# Substitutions in a nanobody against an M57 family metalloprotease

The starting design was a 119-residue nanobody modelled against an M57 family metalloprotease from Gynurincola endophyticus. It sat mainly on the helix and loops at the C-terminal end of the target sequence. All structures and effects on binding described here were computed rather than measured.

Target sequence: EGDLFISNDHLLQAENYAIQSLNSNEEHYRHVNLVTGLPRVISIRVNASLPASYITATNAAIARYNALGLSLTFTRVTTGGSIVINGVTGTSYLSMSGFPTGGNPYGSIDLNRSYLDTWASNTVVSVITHAIGHCIGFHHTDYYSATACNMDIVSGPSGIPVIIPGIPSSVPSWMNSCISNGMNIPFSVDDVLALNYVY

Starting nanobody: QVKLQESGGGLVQPGGSLRLSCASSVPIFSSYVMGWYRQAPGKQRELVAGIHKEDITKYADSVKGRFTISRDDAKNTVFLQMNSLTTEDTAVYYCNALRVKRRLRDDYWGQGTQVTVSS

Structure prediction before any mutation:
């Protein structure tokens, strides 16, 4: 036996993950801009005009992130807020969010009430959890896929997605671009690894 | 310093079951993803199953529906229940603890336990 076998396996596995994942075009990706100043508490406000179901869904999304032991934590507030969740109607997309700038999360999430007011509660939780992911610097895992959906819009500085090395995308991932009513997309093992890698 | 010890391997007939255990020398909660990997002769080591706290799990396609990963946090032990075994499941099975935090990786591996599926 020897440390060489174990050490070689670790190095080989990390490199093989990256190579195989690039060939599949499904990876965990981050934006070049991230939230800084860790450990950090990020406040989220749900605009008072939204139905109470969105408060419930936002609390559930927050609980998903806070269970992970990240160097980020989220808290819901009723005034102010580093991220404000708003409702919109009549758009073609489910949600709109953005990428961080200046070390801060993107400041807003627009949720399409025309769809989401009547969608399953766990699906709405998943949409919010996904949008928060963009706000803290995560791209779609299927960014390069021919079968990627265009169900959300992400604002902020452009840039080529940065691969999170050695952490391929499991299907489904919370950062997959596709979702339909009735789906629940909690964090996968690989999602947790990617989140802890960055934060 | 983290030491992982696998047990429960052995010889079993096709269609049989085995339960592997992996005991950790220290608490491995919340920060580590625990996993089972296997390596057959002449092949690369491959992931079989992974588990994070709160029942977040992942399985290789070849074992879905037949294998179940679980953990007992009080005993610092991870299990792999292996049902409906076939000869293709023959391999050395390794326990792994992986922690990824802020671009740092800590990997720990057990010594492995042989599983042989043969009539």
């Amino acid at each position: 036996e020897g440390d060489l076998f174990i050490s070689n396996d670790h190095l080989l596995q990390a490199e093989n993950y990256a190579i195989q994942s690039l060939n599949s075009n499904e990876e965990h990706y981050r934006h070049v801009n991230l939230v800084t100043g860790l450990p950090r508490v990020i406040s989220i406000r749900v605009n008072a005009s939204l139905p109470a179901s969105y408060i419930t869904a936002t609390n559930a999304a927050i609980a998903r992130y806070n269970a992970l032991g990240l160097s980020l934590t989220f808290t819901r507030v009723t005034t102010g807020g580093s991220i404000v969740i708003n409702g919109v109607t009549g758009t073609s997309y489910l949600s709109m969010s953005g990428f961080p700038t200046g070390g801060n999360p993107y400041g807003s999430i627009d949720l399409n009430r025309s769809y989401l007011d009547t969608w399953a509660s766990n699906t709405v939780v998943s949409v919010i959890t996904h949008a928060i992911g963009h706000c803290i610097g995560f791209h779609h895992t299927d960014y390069y896929s021919a079968t990627a959906c265009n169900m959300d819009i992400v604002s902020g500085p452009s840039g080529i997605p940065v691969i999170i090395p050695g952490i391929p995308s499991s299907v489904p991932s919370w950062m997959n671009s596709c979702i339909s009513n009735g789906m629940n997309i909690p964090f996968s093992v690989d999602d947790v690894l990617a989140l802890n890698y960055v934060y | 310093q983290v030491k992982l010890q696998e047990s429960g391997g052995g010889l079993v007939q096709p269609g049989g079951s085995l339960r592997l255990s992996c005991a950790s020398s220290v608490p491995i909660f919340s920060s580590y993803v625990m996993g089972w990997y296997r390596q057959a002769p002449g092949k690369q080591r491959e992931l079989v199953a992974g588990i994070h706290k709160e029942d977040i799990t992942k399985y290789a396609d070849s074992v879905k529906g037949r294998f179940t990963i679980s953990r007992d946090d009080a005993k610092n032990t991870v299990f792999l229940q292996m049902n409906s075994l076939t000869t293709e499941d023959t391999a050395v099975y390794y326990c792994n603890a992986l922690r990824v935090k802020r671009r740092l990786r800590d990997d720990y591996w057990g010594q492995g336990t042989q599983v042989t599926v043969s009539s």

Residues are numbered sequentially along each chain, not by an antibody scheme. The nanobody's V33 in CDR1, H52 and I56 in CDR2, and L98 in CDR3 covered a hydrophobic patch formed by target V189, V192 and L193. Further along CDR3, residues 100 to 103 lay beside target N196 to Y199, making both backbone hydrogen bonds and side-chain contacts. Each step altered the parent sequence, meaning the best nanobody up to that point.

1. K58N replaced a CDR2 lysine that touched target V189 and formed a salt bridge with target D190. The predicted effect was strongly negative. No reliable pose emerged, so the salt bridge may have helped to anchor this particular parent sequence.

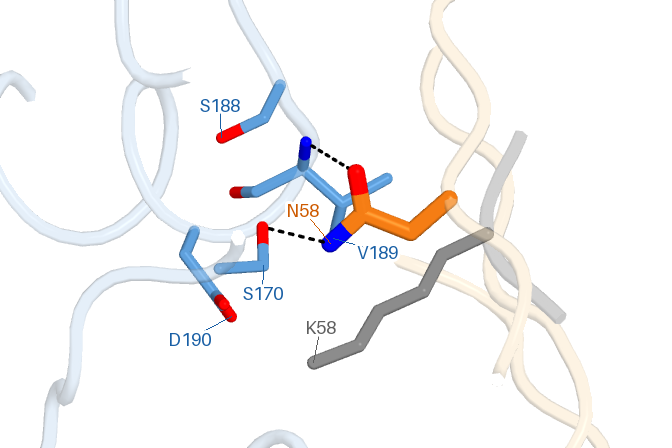
K58N near target S170, S188, V189 and D190, with the old side chain gray, the new one orange and target residues blue. Dashes in these pictures mark polar contacts in a single prediction; the text goes by what most predictions agree on, which may be fewer bonds.

2. V33F+I56W enlarged two side chains: V33 lay against target V189 and L193, and I56 against target S188, V189 and V192. The pair was predicted to be severely damaging. The nanobody could not be placed with confidence, perhaps because one or both rings crowded the patch.

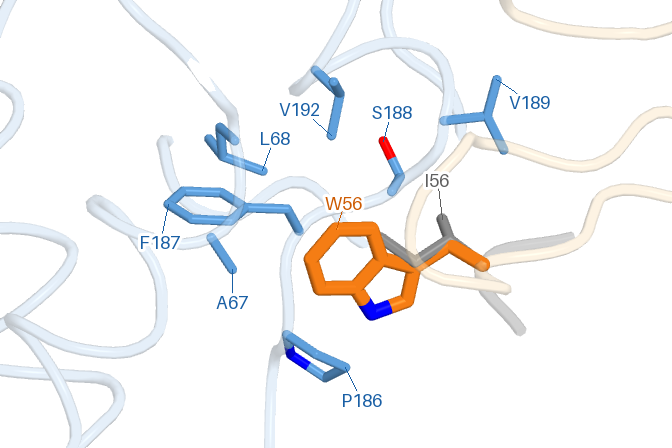
I56W among target A67, L68, P186 to V189 and V192.

3. L98M+R103P changed a leucine touching target L193 and an arginine that rested on target Y197, shared a backbone hydrogen bond with it, and lay near target R30. The predicted effect was strongly negative, and the pose became uncertain. Proline restricts the backbone and lacks an amide hydrogen, which could disrupt such pairing, although the methionine may also have contributed.

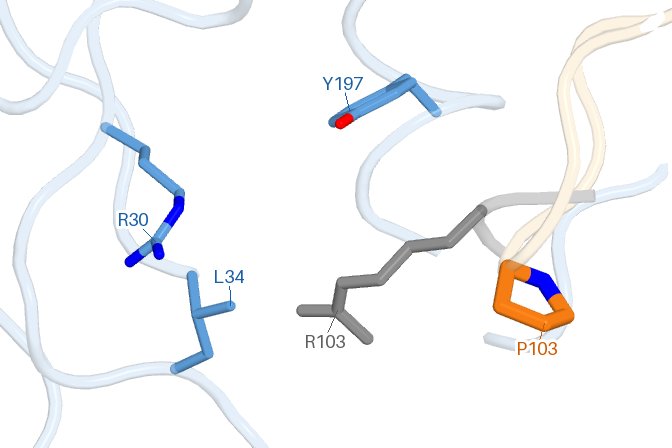
R103P near target R30, L34 and Y197.

4. H52Y+R102F replaced a histidine touching target V192 and an arginine lying against target L38 and Y199. The pair was predicted to be advantageous and entered the parent sequence. In a shifted pose, Y52 kept the V192 contact and hydrogen-bonded to the backbone of target L68. F102 retained the arginine's packing and its backbone bonds to target N196 and Y197, and also reached target S71. Nanobody K101 gained a hydrogen bond to N196. Both rings plausibly suited their largely nonpolar surroundings, but their contributions were not separated.

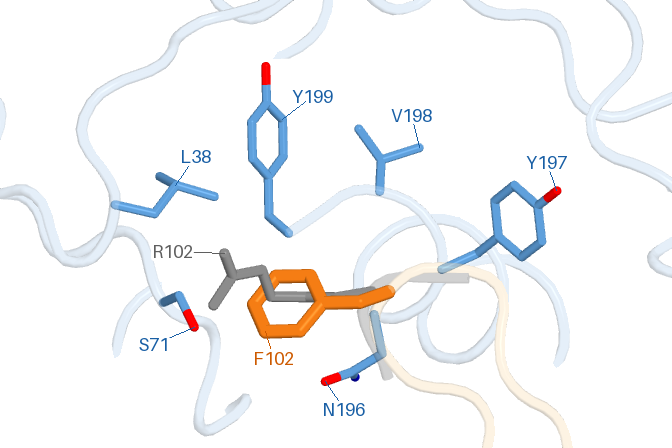
R102F beside target L38, S71 and N196 to Y199.

5. V100T+R103G altered a valine resting on target L193 and Y197, together with the arginine near target R30. The predicted effect was positive, and both substitutions were carried forward. As the pose adjusted, T100 preserved the packing and added a hydrogen bond to the L193 backbone, while G103 kept the backbone bond to Y197. The new bond, relief of repulsion from R30, or both could explain the gain.

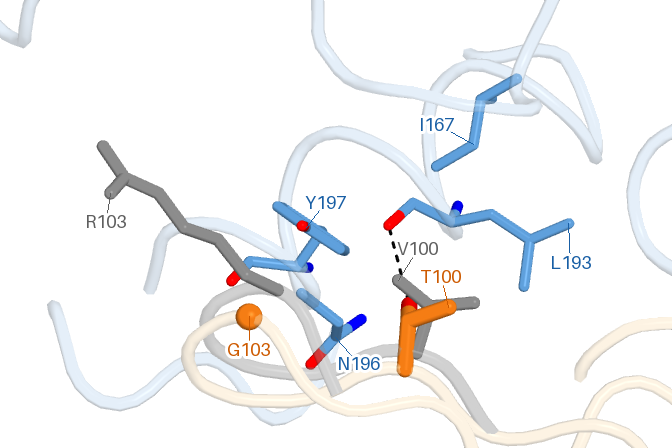
V100T+R103G near target I167, L193, N196 and Y197, with the old nanobody laid onto the new pose.

6. G50A+F102E changed a CDR2 glycine that grazed target V189 and the phenylalanine touching target L38, S71 and Y199. This combination was predicted to be damaging and was dropped. A50 made fuller contact with V189, but E102 kept only its backbone bonds, and nanobody K101 lost packing while gaining a hydrogen bond. A carboxylate was probably a poor replacement for the ring on this surface.

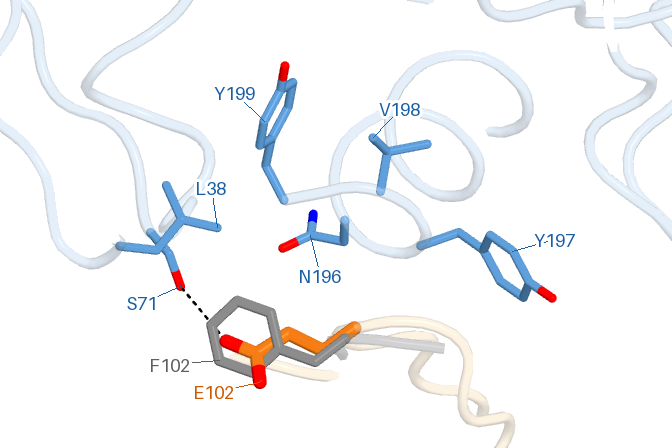
F102E beside target L38, S71 and N196 to Y199.

7. Y52G removed the tyrosine that lay against target L68 and V192 and bonded to the L68 backbone. The predicted effect was strongly negative. G52 merely brushed target V189, and in the altered pose nanobody I56 lost target S188 and V192. The tyrosine therefore seemed to position its neighbours as well as make its own contacts.

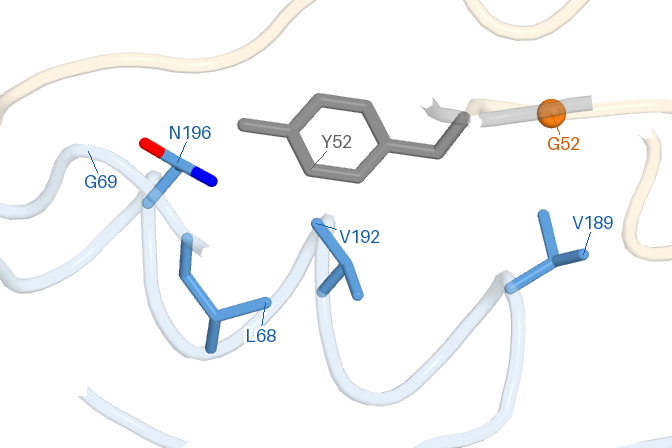
Y52G near target L68, G69, V189, V192 and N196.

8. G103T added a side chain where the only contact had been a backbone bond to target Y197. It was predicted to be highly damaging. T103 made no consistent contact, nanobody K101 lost its packing against target Y199, and F102 left target L38. A beta-branched residue may have been incompatible with the loop's bound conformation.

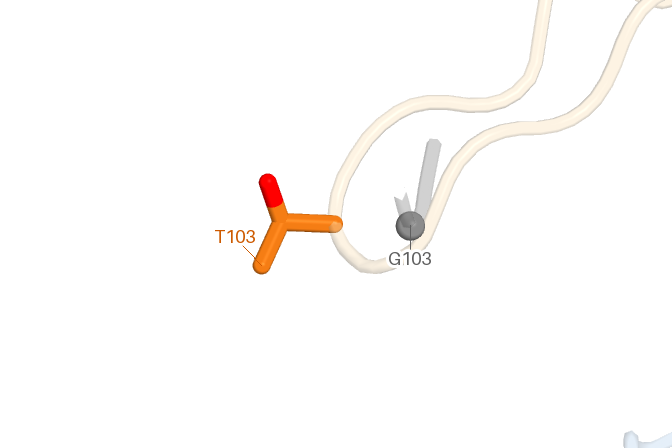
G103T, with no target residue close enough to be drawn.

9. T100K replaced the threonine that touched target L193 and Y197 and bonded to the L193 backbone. A strongly negative effect was predicted, with no dependable pose. A site that accepted compact valine and threonine probably could not accommodate a long, charged chain.

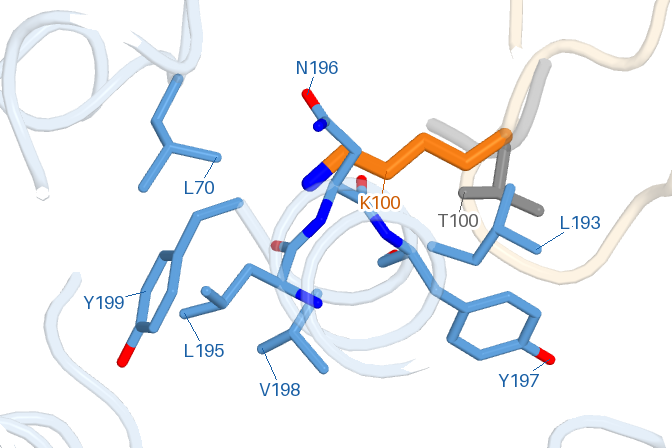
T100K laid onto the earlier pose, near target L70, L193 and L195 to Y199.

10. Y52D+D107T changed the tyrosine contacting target L68 and V192 and a CDR3 aspartate with no regular target partner. The pair was predicted to be severely damaging, and the binding mode was unresolved. Given step 7, loss of the ring was the likelier cause.

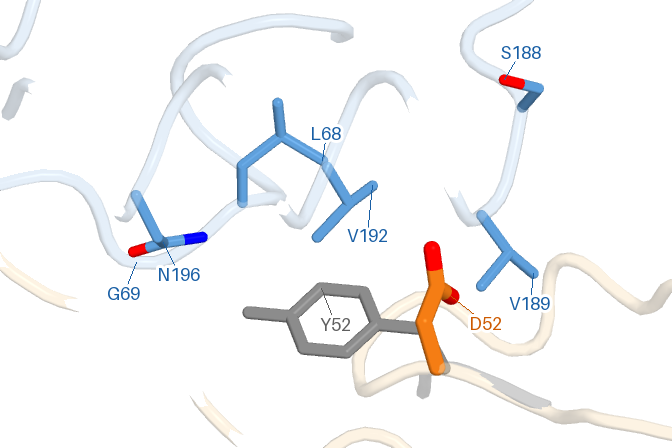
Y52D laid onto the earlier pose, near target L68, G69, S188, V189, V192 and N196.

11. K58M+G103A replaced the lysine paired with target D190 and the glycine bonded to target Y197. The predicted effect was negative, so the parent sequence stood. M58 traded the salt bridge for packing across target V171 and S188 to D190, while A103 kept its backbone bond and touched Y197. However, the pose moved and nanobody I56 lost target S188 and V189, which may have outweighed these gains.

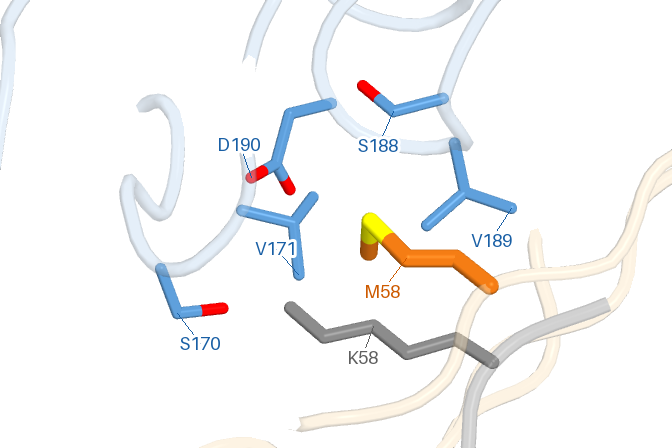
K58M near target S170, V171 and S188 to D190.

12. K101T+F102W altered a lysine that touched and hydrogen-bonded to target N196 and Y199, and the ring lying on target L38, S71 and Y199. Together they were predicted to be highly damaging. No trustworthy pose remained; threonine may have been too short, tryptophan too bulky, or both.

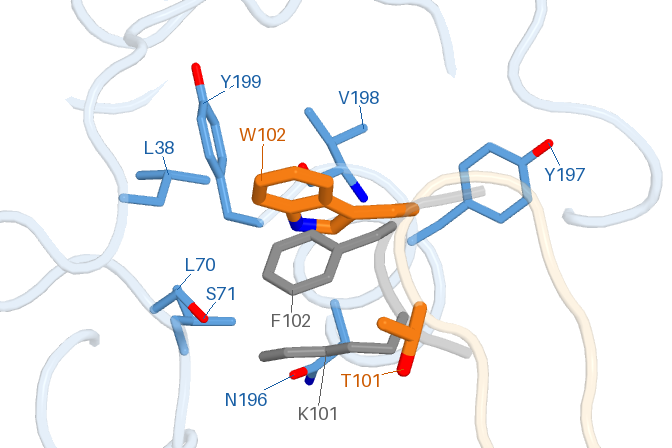
K101T+F102W laid onto the earlier pose, near target L38, L70, S71 and N196 to Y199.

13. T100V+R105K changed two residues that hydrogen-bonded to the target backbone, at L193 and P165 respectively. The predicted effect was negative, and neither was kept. V100 still touched target L193 and Y197 but lost the hydrogen bond, while K105 bonded to the backbone of target G166 instead. This was consistent with a useful threonine hydroxyl, without isolating its effect.

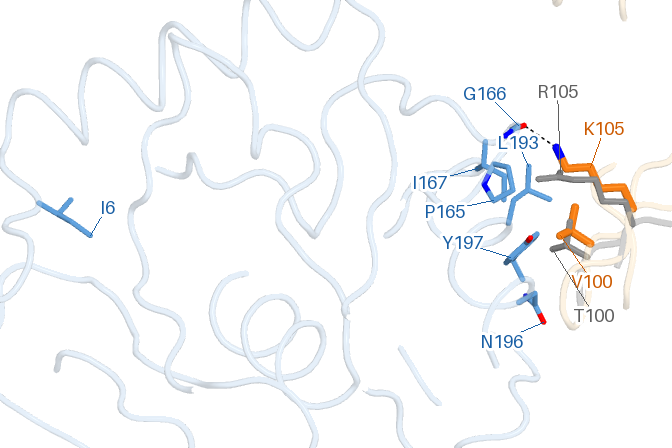
T100V+R105K near target I6, P165 to I167, L193, N196 and Y197.

14. K58N, the substitution of step 1, again removed the lysine touching target V189 and paired with target D190. Here it was predicted to be advantageous and joined the parent sequence. N58 lay against target V171, S188 and V189 and hydrogen-bonded to the V189 backbone. The pose shifted, adding bonds from nanobody K53 to the target A67 backbone and from K101 to target S71, while F102 reached target V198. The substitutions adopted since step 1 had perhaps secured the interface enough to make the salt bridge dispensable.

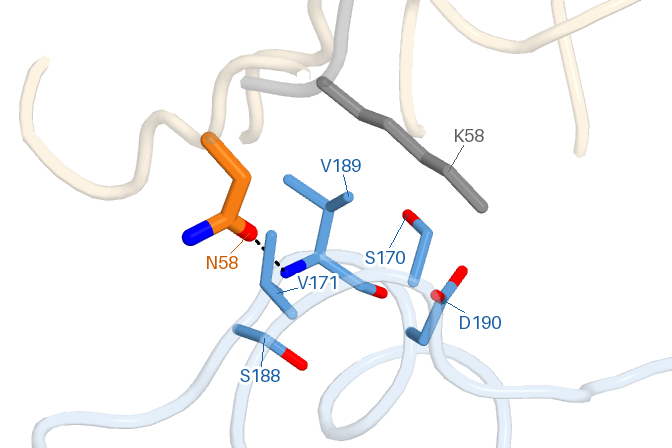
K58N near target S170, V171 and S188 to D190.

15. F102W+R105S replaced the ring touching target L38, S71, V198 and Y199 and the arginine contacting target P165 and G166. The predicted effect was strongly negative. W102 kept its backbone bonds but lost L38 and V198, and S105 had no lasting contact. Either a poorly fitting indole or release of the target loop could have been responsible.

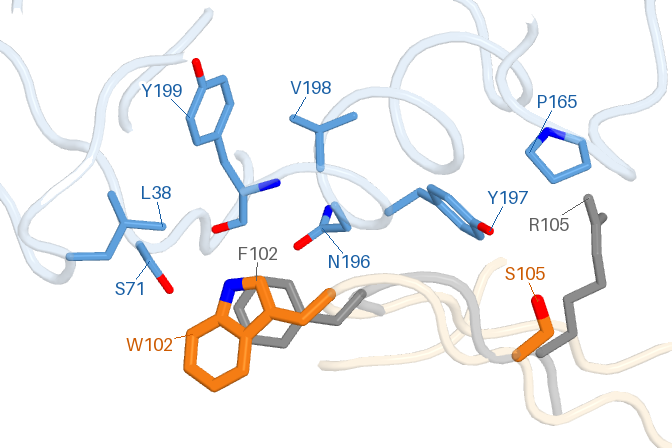
F102W+R105S near target L38, S71, P165 and N196 to Y199.

16. S30K changed a CDR1 serine with no consistent target contact. It was predicted to be tolerated, with no clear gain, and was not adopted. The lysine likewise found no partner, which probably explained the neutral result.

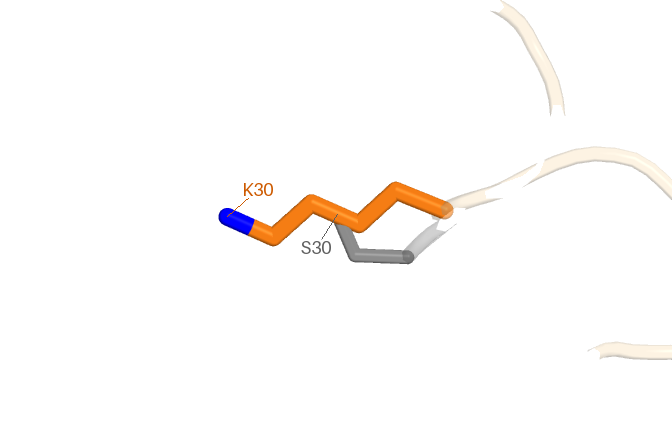
S30K, with no target residue close enough to be drawn.

17. M34F replaced a CDR1 methionine that did not regularly touch the target. The predicted effect was about neutral, and the parent sequence was retained. F34 also stayed out of contact, and nanobody F102 lost target V198 at little apparent cost.

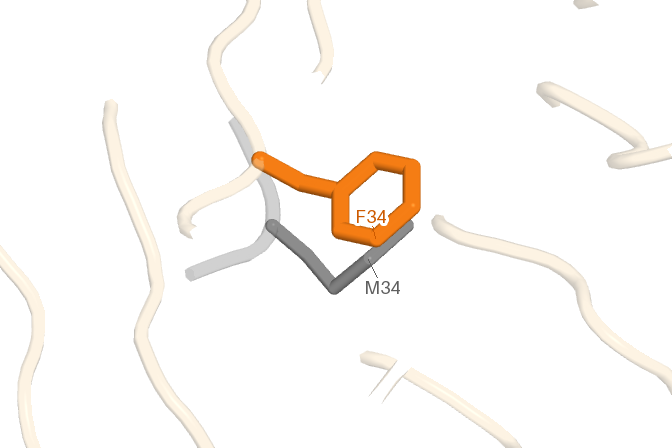
M34F, with no target residue close enough to be drawn.

The best design came from step 14 and carried H52Y+K58N+V100T+R102F+R103G. It was predicted to be far better than the starting design, with a confidently modelled interface.

Final nanobody: QVKLQESGGGLVQPGGSLRLSCASSVPIFSSYVMGWYRQAPGKQRELVAGIYKEDITNYADSVKGRFTISRDDAKNTVFLQMNSLTTEDTAVYYCNALRTKFGLRDDYWGQGTQVTVSS

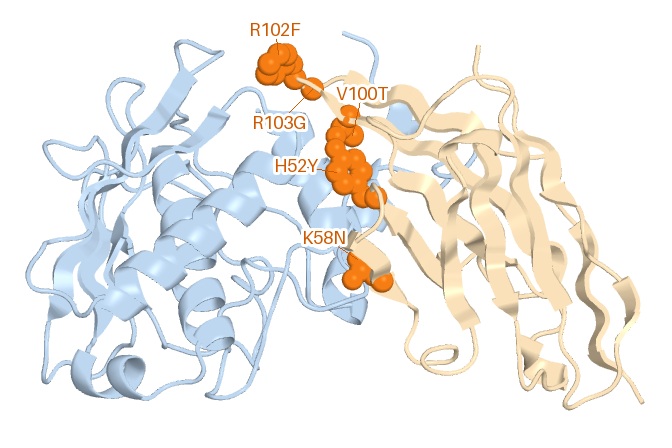
The final complex, with the target pale blue, the nanobody pale orange and side chains that differ from the start as orange spheres.

For this target, the predictions favored covering V189, V192 and L193 with the nanobody's aliphatic V33, I56 and L98, plus a tyrosine at 52 that also reached the target L68 backbone. In CDR3 they favored a compact, hydrogen-bonding threonine at 100, phenylalanine at 102 and glycine at 103, the last two pairing with the backbone of target N196 and Y197. The long side chains of nanobody K101 and R105 supplied flanking hydrogen bonds. Asparagine at 58 was preferred to lysine only after the other substitutions were in place.

The predictions argued most directly against removing the ring at 52, placing lysine at 100 or placing threonine at 103. Paired substitutions gave less certain warnings against large aromatics at 33 and 56, glutamate or tryptophan at 102, proline at 103, and short side chains at 101 and 105.